Mutating a nanobody against CutA

The target is the divalent-cation tolerance protein CutA from unclassified Candidatus Dependentiae, possibly a single domain of it: MTKFIEVITTFEKIEETKKIATMIIENKLAGCCSIKSIESIYRWEGKIESAQEFQLTIKTKESLYKELEDFIVKNHCYQTPQIIALPIVNGFIAYLNWIEKETK

The starting nanobody is: QVQLQESGGGLVQAGGSLRLSCAASGRDFKFYIMGWYRQAPGKERELVATIYFLGITDYADSVRGRFTIARDNAKNTVYLQMNSLNPEDTAVYYCNAVRKYFTSGGSYQYWGQGTQVTVSS

In silico complex, binder last:
Amino acid sequence: MTKFIEVITTFEKIEETKKIATMIIENKLAGCCSIKSIESIYRWEGKIESAQEFQLTIKTKESLYKELEDFIVKNHCYQTPQIIALPIVNGFIAYLNWIEKETK
Amino acid sequence: QVQLQESGGGLVQAGGSLRLSCAASGRDFKFYIMGWYRQAPGKERELVATIYFLGITDYADSVRGRFTIARDNAKNTVYLQMNSLNPEDTAVYYCNAVRKYFTSGGSYQYWGQGTQVTVSS
């Protein structure tokens, strides 16, 4: 039974985010990538800071997670980027079938 | 940590060209967003251009179309090709390296010593 996931990572610039999203789709590592503007709030060197970022949300299957993670790490300029996977516990079956069809 | 050394500055006539170089020593050059800043006397230091690992670039409006930033990852070097120079481009030019960790904000910056560019009319 195919398990589906949503993988989340972030970038500083929209152009960078679009480039990585396109490469992910071209390599058949995901069915869909979505991009949104976010504000990240975090602690850095003892102080609470905020930064404007772009979140990349990636719909794919669980069996591709490690290959996708390696691809993101290879192409990411952050030393320790956020890369996390969330399980898709339910979905419209036609959409999920389309993800499986469009991935390797 | 990275150490940065600029070169290529000098005196040039208006309309001329110069190519600045910045040699970076240290490891992990991939993780550095490289850039050039400049500071004219009595002015704040301003961004001129940046270049990311994947080749994404950004330029200040005042230099767009005249300046080109490029990086040679095999030589740990970044360049600034400056064409169609005018007297307003006169400044000390600084190489900058930014290592970002987990957000666009959480970073360390490293600076070179600067190289003088003077454009005469």

The site spans the target's helical residues Glu16, Lys19 and Asn75, strand residues Tyr42, Trp44 and Glu53, and loop residues Glu12, Lys13 and His76 to Thr80. Numbering runs sequentially along each chain, without an antibody scheme. All structures and binding outcomes here come from computation, not experiment. Each mutant is compared with the parent sequence, the best design so far.

1. What does Lys100Asn do in the nanobody's CDR3? Computed binding goes down sharply. Lys100 forms a salt bridge with the target's Glu12, packs against its Tyr78 and pairs backbones with its Gln79. The mutant cannot be placed reliably, perhaps because short, neutral asparagine cannot replace that charge pair.

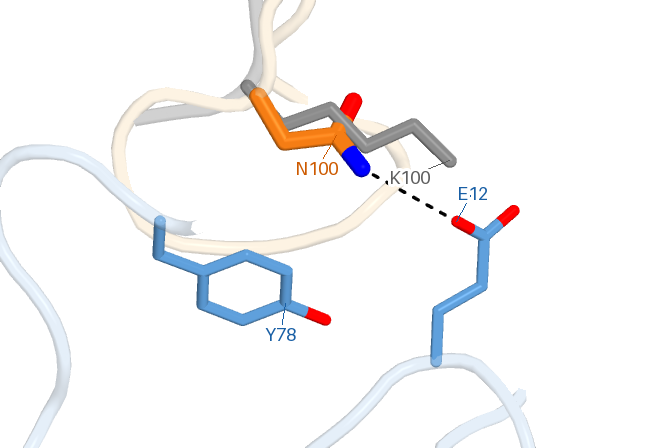
Lys100Asn near Glu12 and Tyr78, with the old side chain gray, the new one orange and target residues blue. Dashes in these pictures mark polar contacts in a single prediction; the text follows the consensus of the predictions, so the two can differ.

2. How does Thr103Leu fare in CDR3? It is predicted to weaken binding. Threonine hydrogen-bonds to the target's Tyr42 and rests against both it and Glu53. Leucine, which has no hydroxyl, keeps only the Tyr42 packing, and the binder's Ser104 loses its bond to the target's Gln52 backbone.

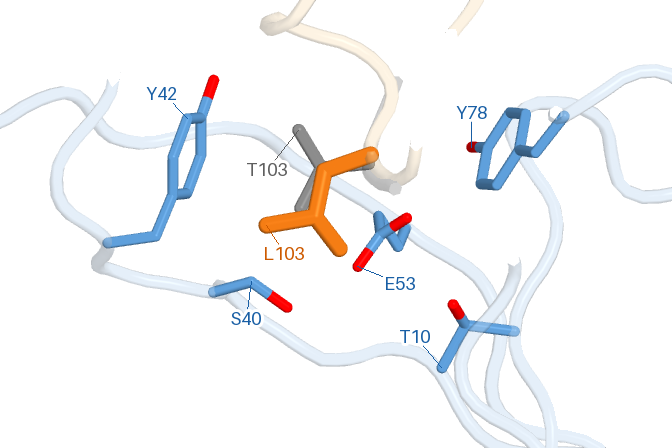
Thr103Leu with target residues Tyr42, Glu53 and Tyr78.

3. What follows from Phe53Leu in CDR2? Predicted affinity rises. Phenylalanine lies against the target's Asn75, whereas leucine touches His76 as well, suggesting that the smaller side chain fits better at this helix end. Leu53 joins the parent sequence.

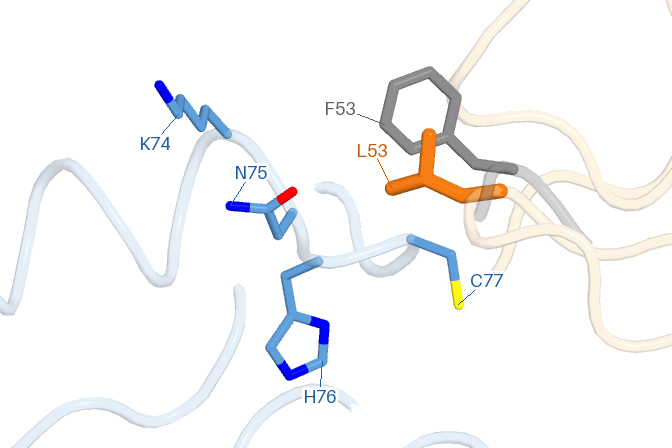
Phe53Leu beside the target's Asn75 and His76.

4. What happens with Tyr52Asp in CDR2? Predicted affinity falls steeply. Tyrosine hydrogen-bonds to the target's Glu12 and packs against Glu12 and Lys13. No dependable binding mode emerges for aspartate, whose charge may be repelled by the target's Glu12 and Glu16.

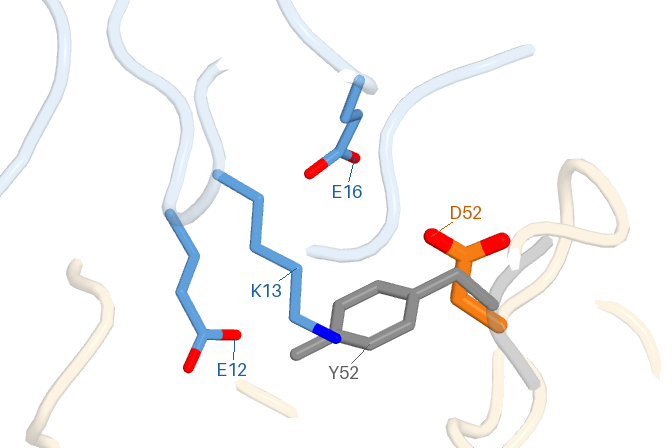
Tyr52Asp facing the target's Glu12, Lys13 and Glu16.

5. What is the effect of Ser104Arg in CDR3? Computed binding goes down. Like serine, arginine touches the target's Glu12, hydrogen-bonds to the Gln52 backbone and bonds through its own backbone to Glu53 and Tyr78. However, the binder's Thr103 leaves Glu53 and its Gly106 loses a backbone bond to the target's Tyr42, so the added bulk probably shifts the loop.

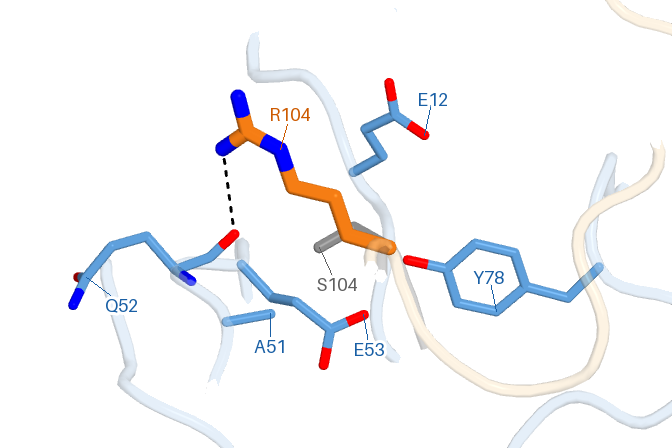
Ser104Arg among the target's Glu12, Gln52, Glu53 and Tyr78.

6. Where does Tyr101Val in CDR3 lead? Predicted affinity stays about level, and the parent sequence stands. Valine gives up tyrosine's packing on the target's Gln79 and Thr80, but keeps the backbone hydrogen bonds to both and still touches Trp44. The ring appears to add little.

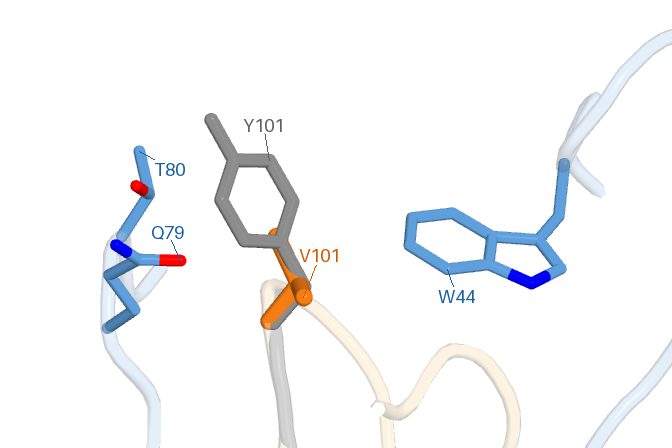
Tyr101Val with the target's Trp44, Gln79 and Thr80.

7. How does Tyr52Arg compare? This mutation is predicted to strengthen binding. Tyrosine's hydrogen bond to the target's Glu12 gives way to salt bridges with Glu12 and Glu16, while packing on Lys13 remains. Arginine's broad guanidinium group seems to suit the acids well enough to offset the like charge of Lys13. Arg52 is carried forward.

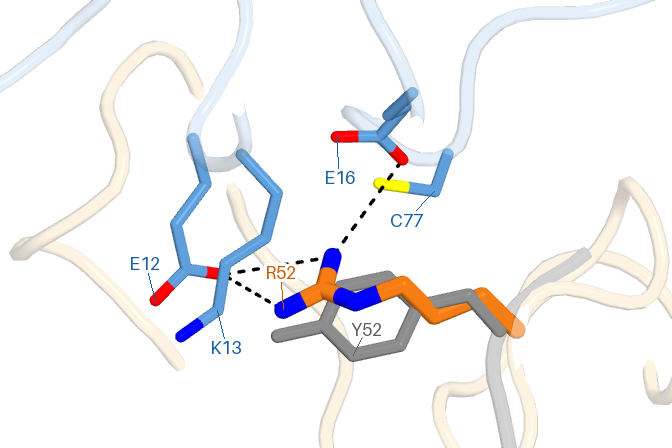
Tyr52Arg near the target's Glu12, Lys13 and Glu16.

8. What does Ile33His do in CDR1? Predicted affinity falls a long way. In the parent sequence, isoleucine only grazes the target's Glu12. Histidine packs against the target's Cys77, while the binder's Gly106 loses its bond to Tyr42. The polar ring may sit awkwardly, but these contacts hardly explain so large a drop.

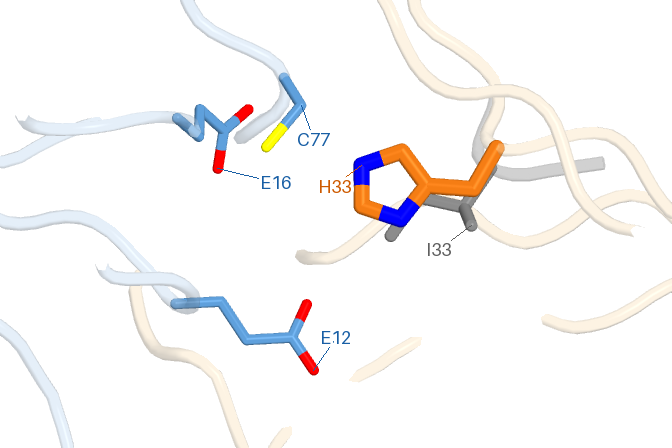
Ile33His with target residues Glu12, Glu16 and Cys77.

9. What comes of Ser104Val? The mutant is predicted to bind more weakly. Valine packs against the target's Glu12, Ala51 and Glu53, but loses serine's hydrogen bonds to Gln52, Glu53 and Tyr78. The binder's Thr103 and Gly106 also lose their bonds to Tyr42. Nonpolar packing seems a poor exchange for this network.

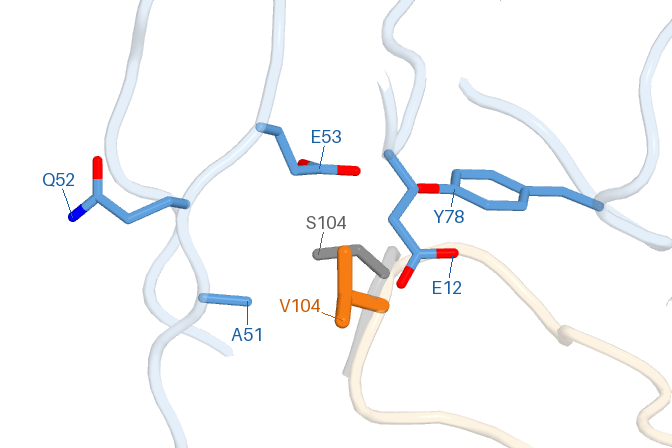
Ser104Val beside the target's Glu12, Ala51, Glu53 and Tyr78.

10. How does Gly105Ile fare in CDR3? Computed binding goes down. Glycine just brushes the target's Tyr42 and Ala51, while isoleucine packs on Glu49 and Ala51. The binder's Ser104 loses its bonds to Gln52 and Glu53, and Gly106 its bond to Tyr42. The loop may rely on glycine's flexibility and small size.

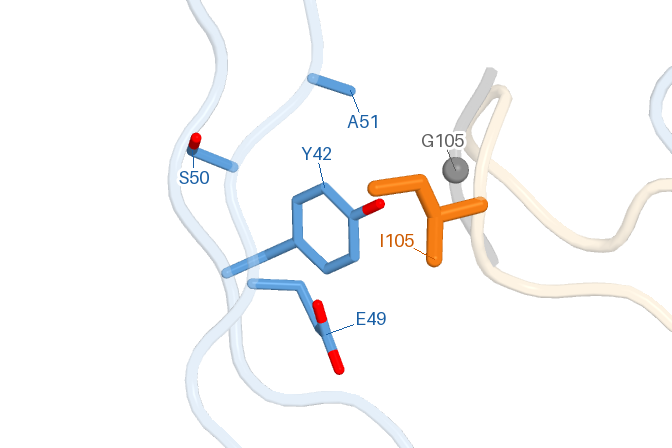
Gly105Ile near the target's Tyr42, Glu49 and Ala51.

11. What happens with Tyr101Ser? Computed binding hardly moves, so tyrosine stays. Serine drops the packing on the target's Gln79 but retains Trp44 and the backbone bonds to Gln79 and Thr80, and the binder's Phe102 now touches Thr80. As with valine, the backbone seems to do the work.

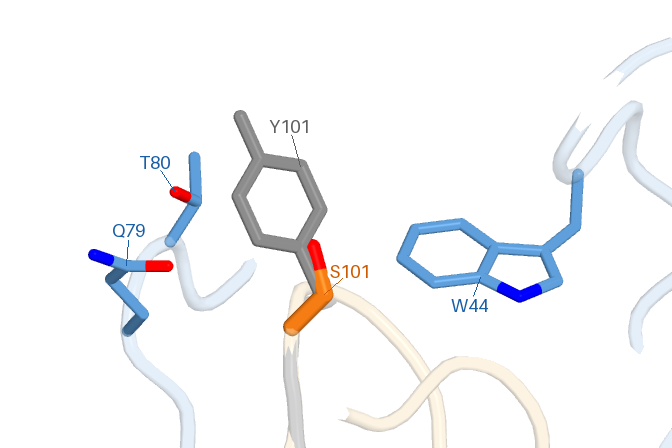
Tyr101Ser with the target's Trp44, Gln79 and Thr80.

12. What is the result of Lys100Ser? It is predicted to weaken binding greatly. As with asparagine, no trustworthy complex is obtained. Neither replacement offers lysine's charge for the target's Glu12 or its long chain for Tyr78, so either or both may matter.

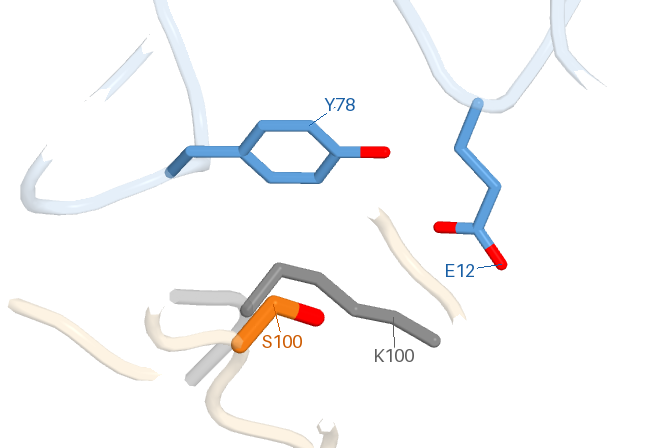
Lys100Ser near the target's Glu12 and Tyr78.

13. What does Ser104Pro do? Predicted affinity falls. Proline packs on the target's Glu12, Ala51 and Glu53, but has neither a hydroxyl nor a backbone NH, and serine's hydrogen bonds disappear. All replacements tried here also cost the binder's Thr103 contact with Glu53 and Gly106 bond to Tyr42, suggesting that serine preserves the loop's fit.

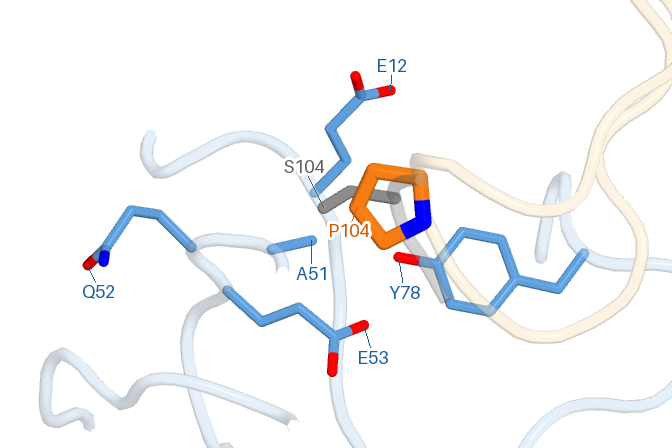
Ser104Pro among the target's Glu12, Ala51, Gln52 and Glu53.

14. How does Phe102Tyr compare in CDR3? Computed binding goes up. The ring stays on the target's Trp44 and trades Tyr42 for Thr80, and the binder's Tyr108 gains packing on the target's Glu45. Meanwhile, the binder's Thr103 loses its Tyr42 hydrogen bond and Glu53 contact. The new hydroxyl shows no hydrogen bond to the target, so the gain may come from repacking. Tyr102 enters the parent sequence.

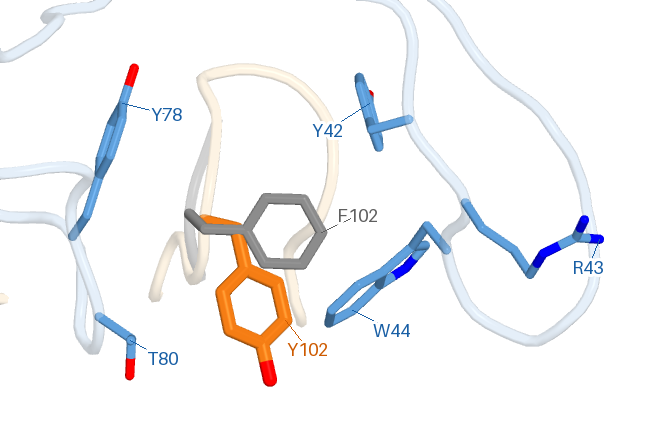
Phe102Tyr beside the target's Tyr42, Trp44 and Thr80.

15. What follows from Thr103Ser? A fall in affinity is predicted. Both side chains touch the target's Tyr42, and the binder's Gly105 gains a backbone bond to it. However, the binder's Ser104 and Tyr108 lose packing on the target's Glu53 and Glu45, respectively. Since leucine also does worse, threonine's compact, branched shape may be what suits this position.

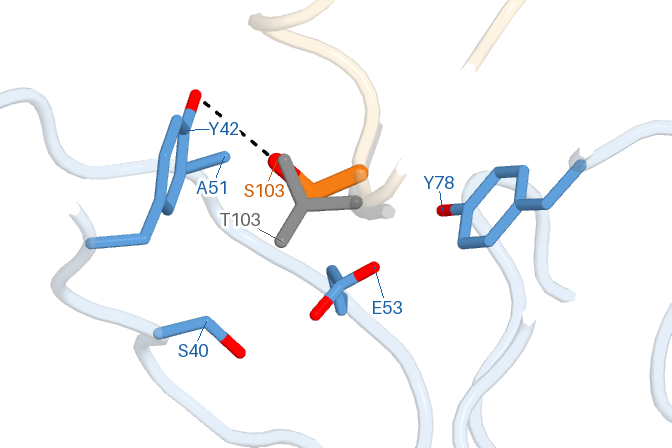
Thr103Ser with the target's Tyr42, Glu53 and Tyr78.

16. What is the effect of Arg52Lys? Computed binding goes down sharply. Lysine keeps the salt bridges to the target's Glu12 and Glu16 but leaves Lys13. The binder's Leu53 loses His76 and its Arg99 loses Cys77 and Gln79, although Lys30 gains bonds to the target's Val73 and Lys74 backbones and Phe31 meets Tyr78. Charge alone seems insufficient, and arginine's shape may help seat the nanobody.

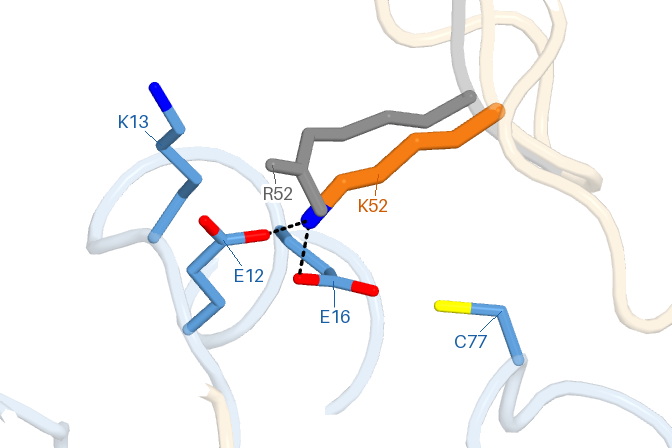
Arg52Lys facing the target's Glu12, Lys13 and Glu16.

The best design combines Phe53Leu, Tyr52Arg and Phe102Tyr, and is predicted to bind far more strongly than the start, with a confidently modelled interface: QVQLQESGGGLVQAGGSLRLSCAASGRDFKFYIMGWYRQAPGKERELVATIRLLGITDYADSVRGRFTIARDNAKNTVYLQMNSLNPEDTAVYYCNAVRKYYTSGGSYQYWGQGTQVTVSS

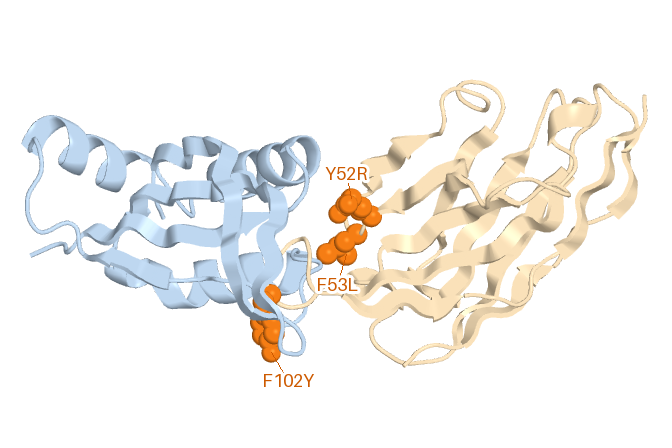
The final complex, with the target pale blue, the binder pale orange and the side chains that differ from the start as orange spheres.

What does this target want? The predictions favor long, positive side chains at its acidic patch: binder Lys100 against Glu12, and Arg52 against Glu12 and Glu16. They also favor leucine at binder position 53, against the target's Asn75 and His76, and tyrosine at 102, against Trp44 and Thr80. Position 101 pairs backbones with the target's Gln79 and Thr80 and tolerates smaller side chains. The binder's Thr103, Ser104 and Gly105 are best kept, as their compact shapes appear to preserve the fit along Tyr42, Gln52 and Glu53.

The predictions argue against short, neutral residues at binder position 100, aspartate or lysine at 52, histidine at 33, serine at 103, and added bulk from 103 to 105, where new packing can come at the cost of existing hydrogen bonds.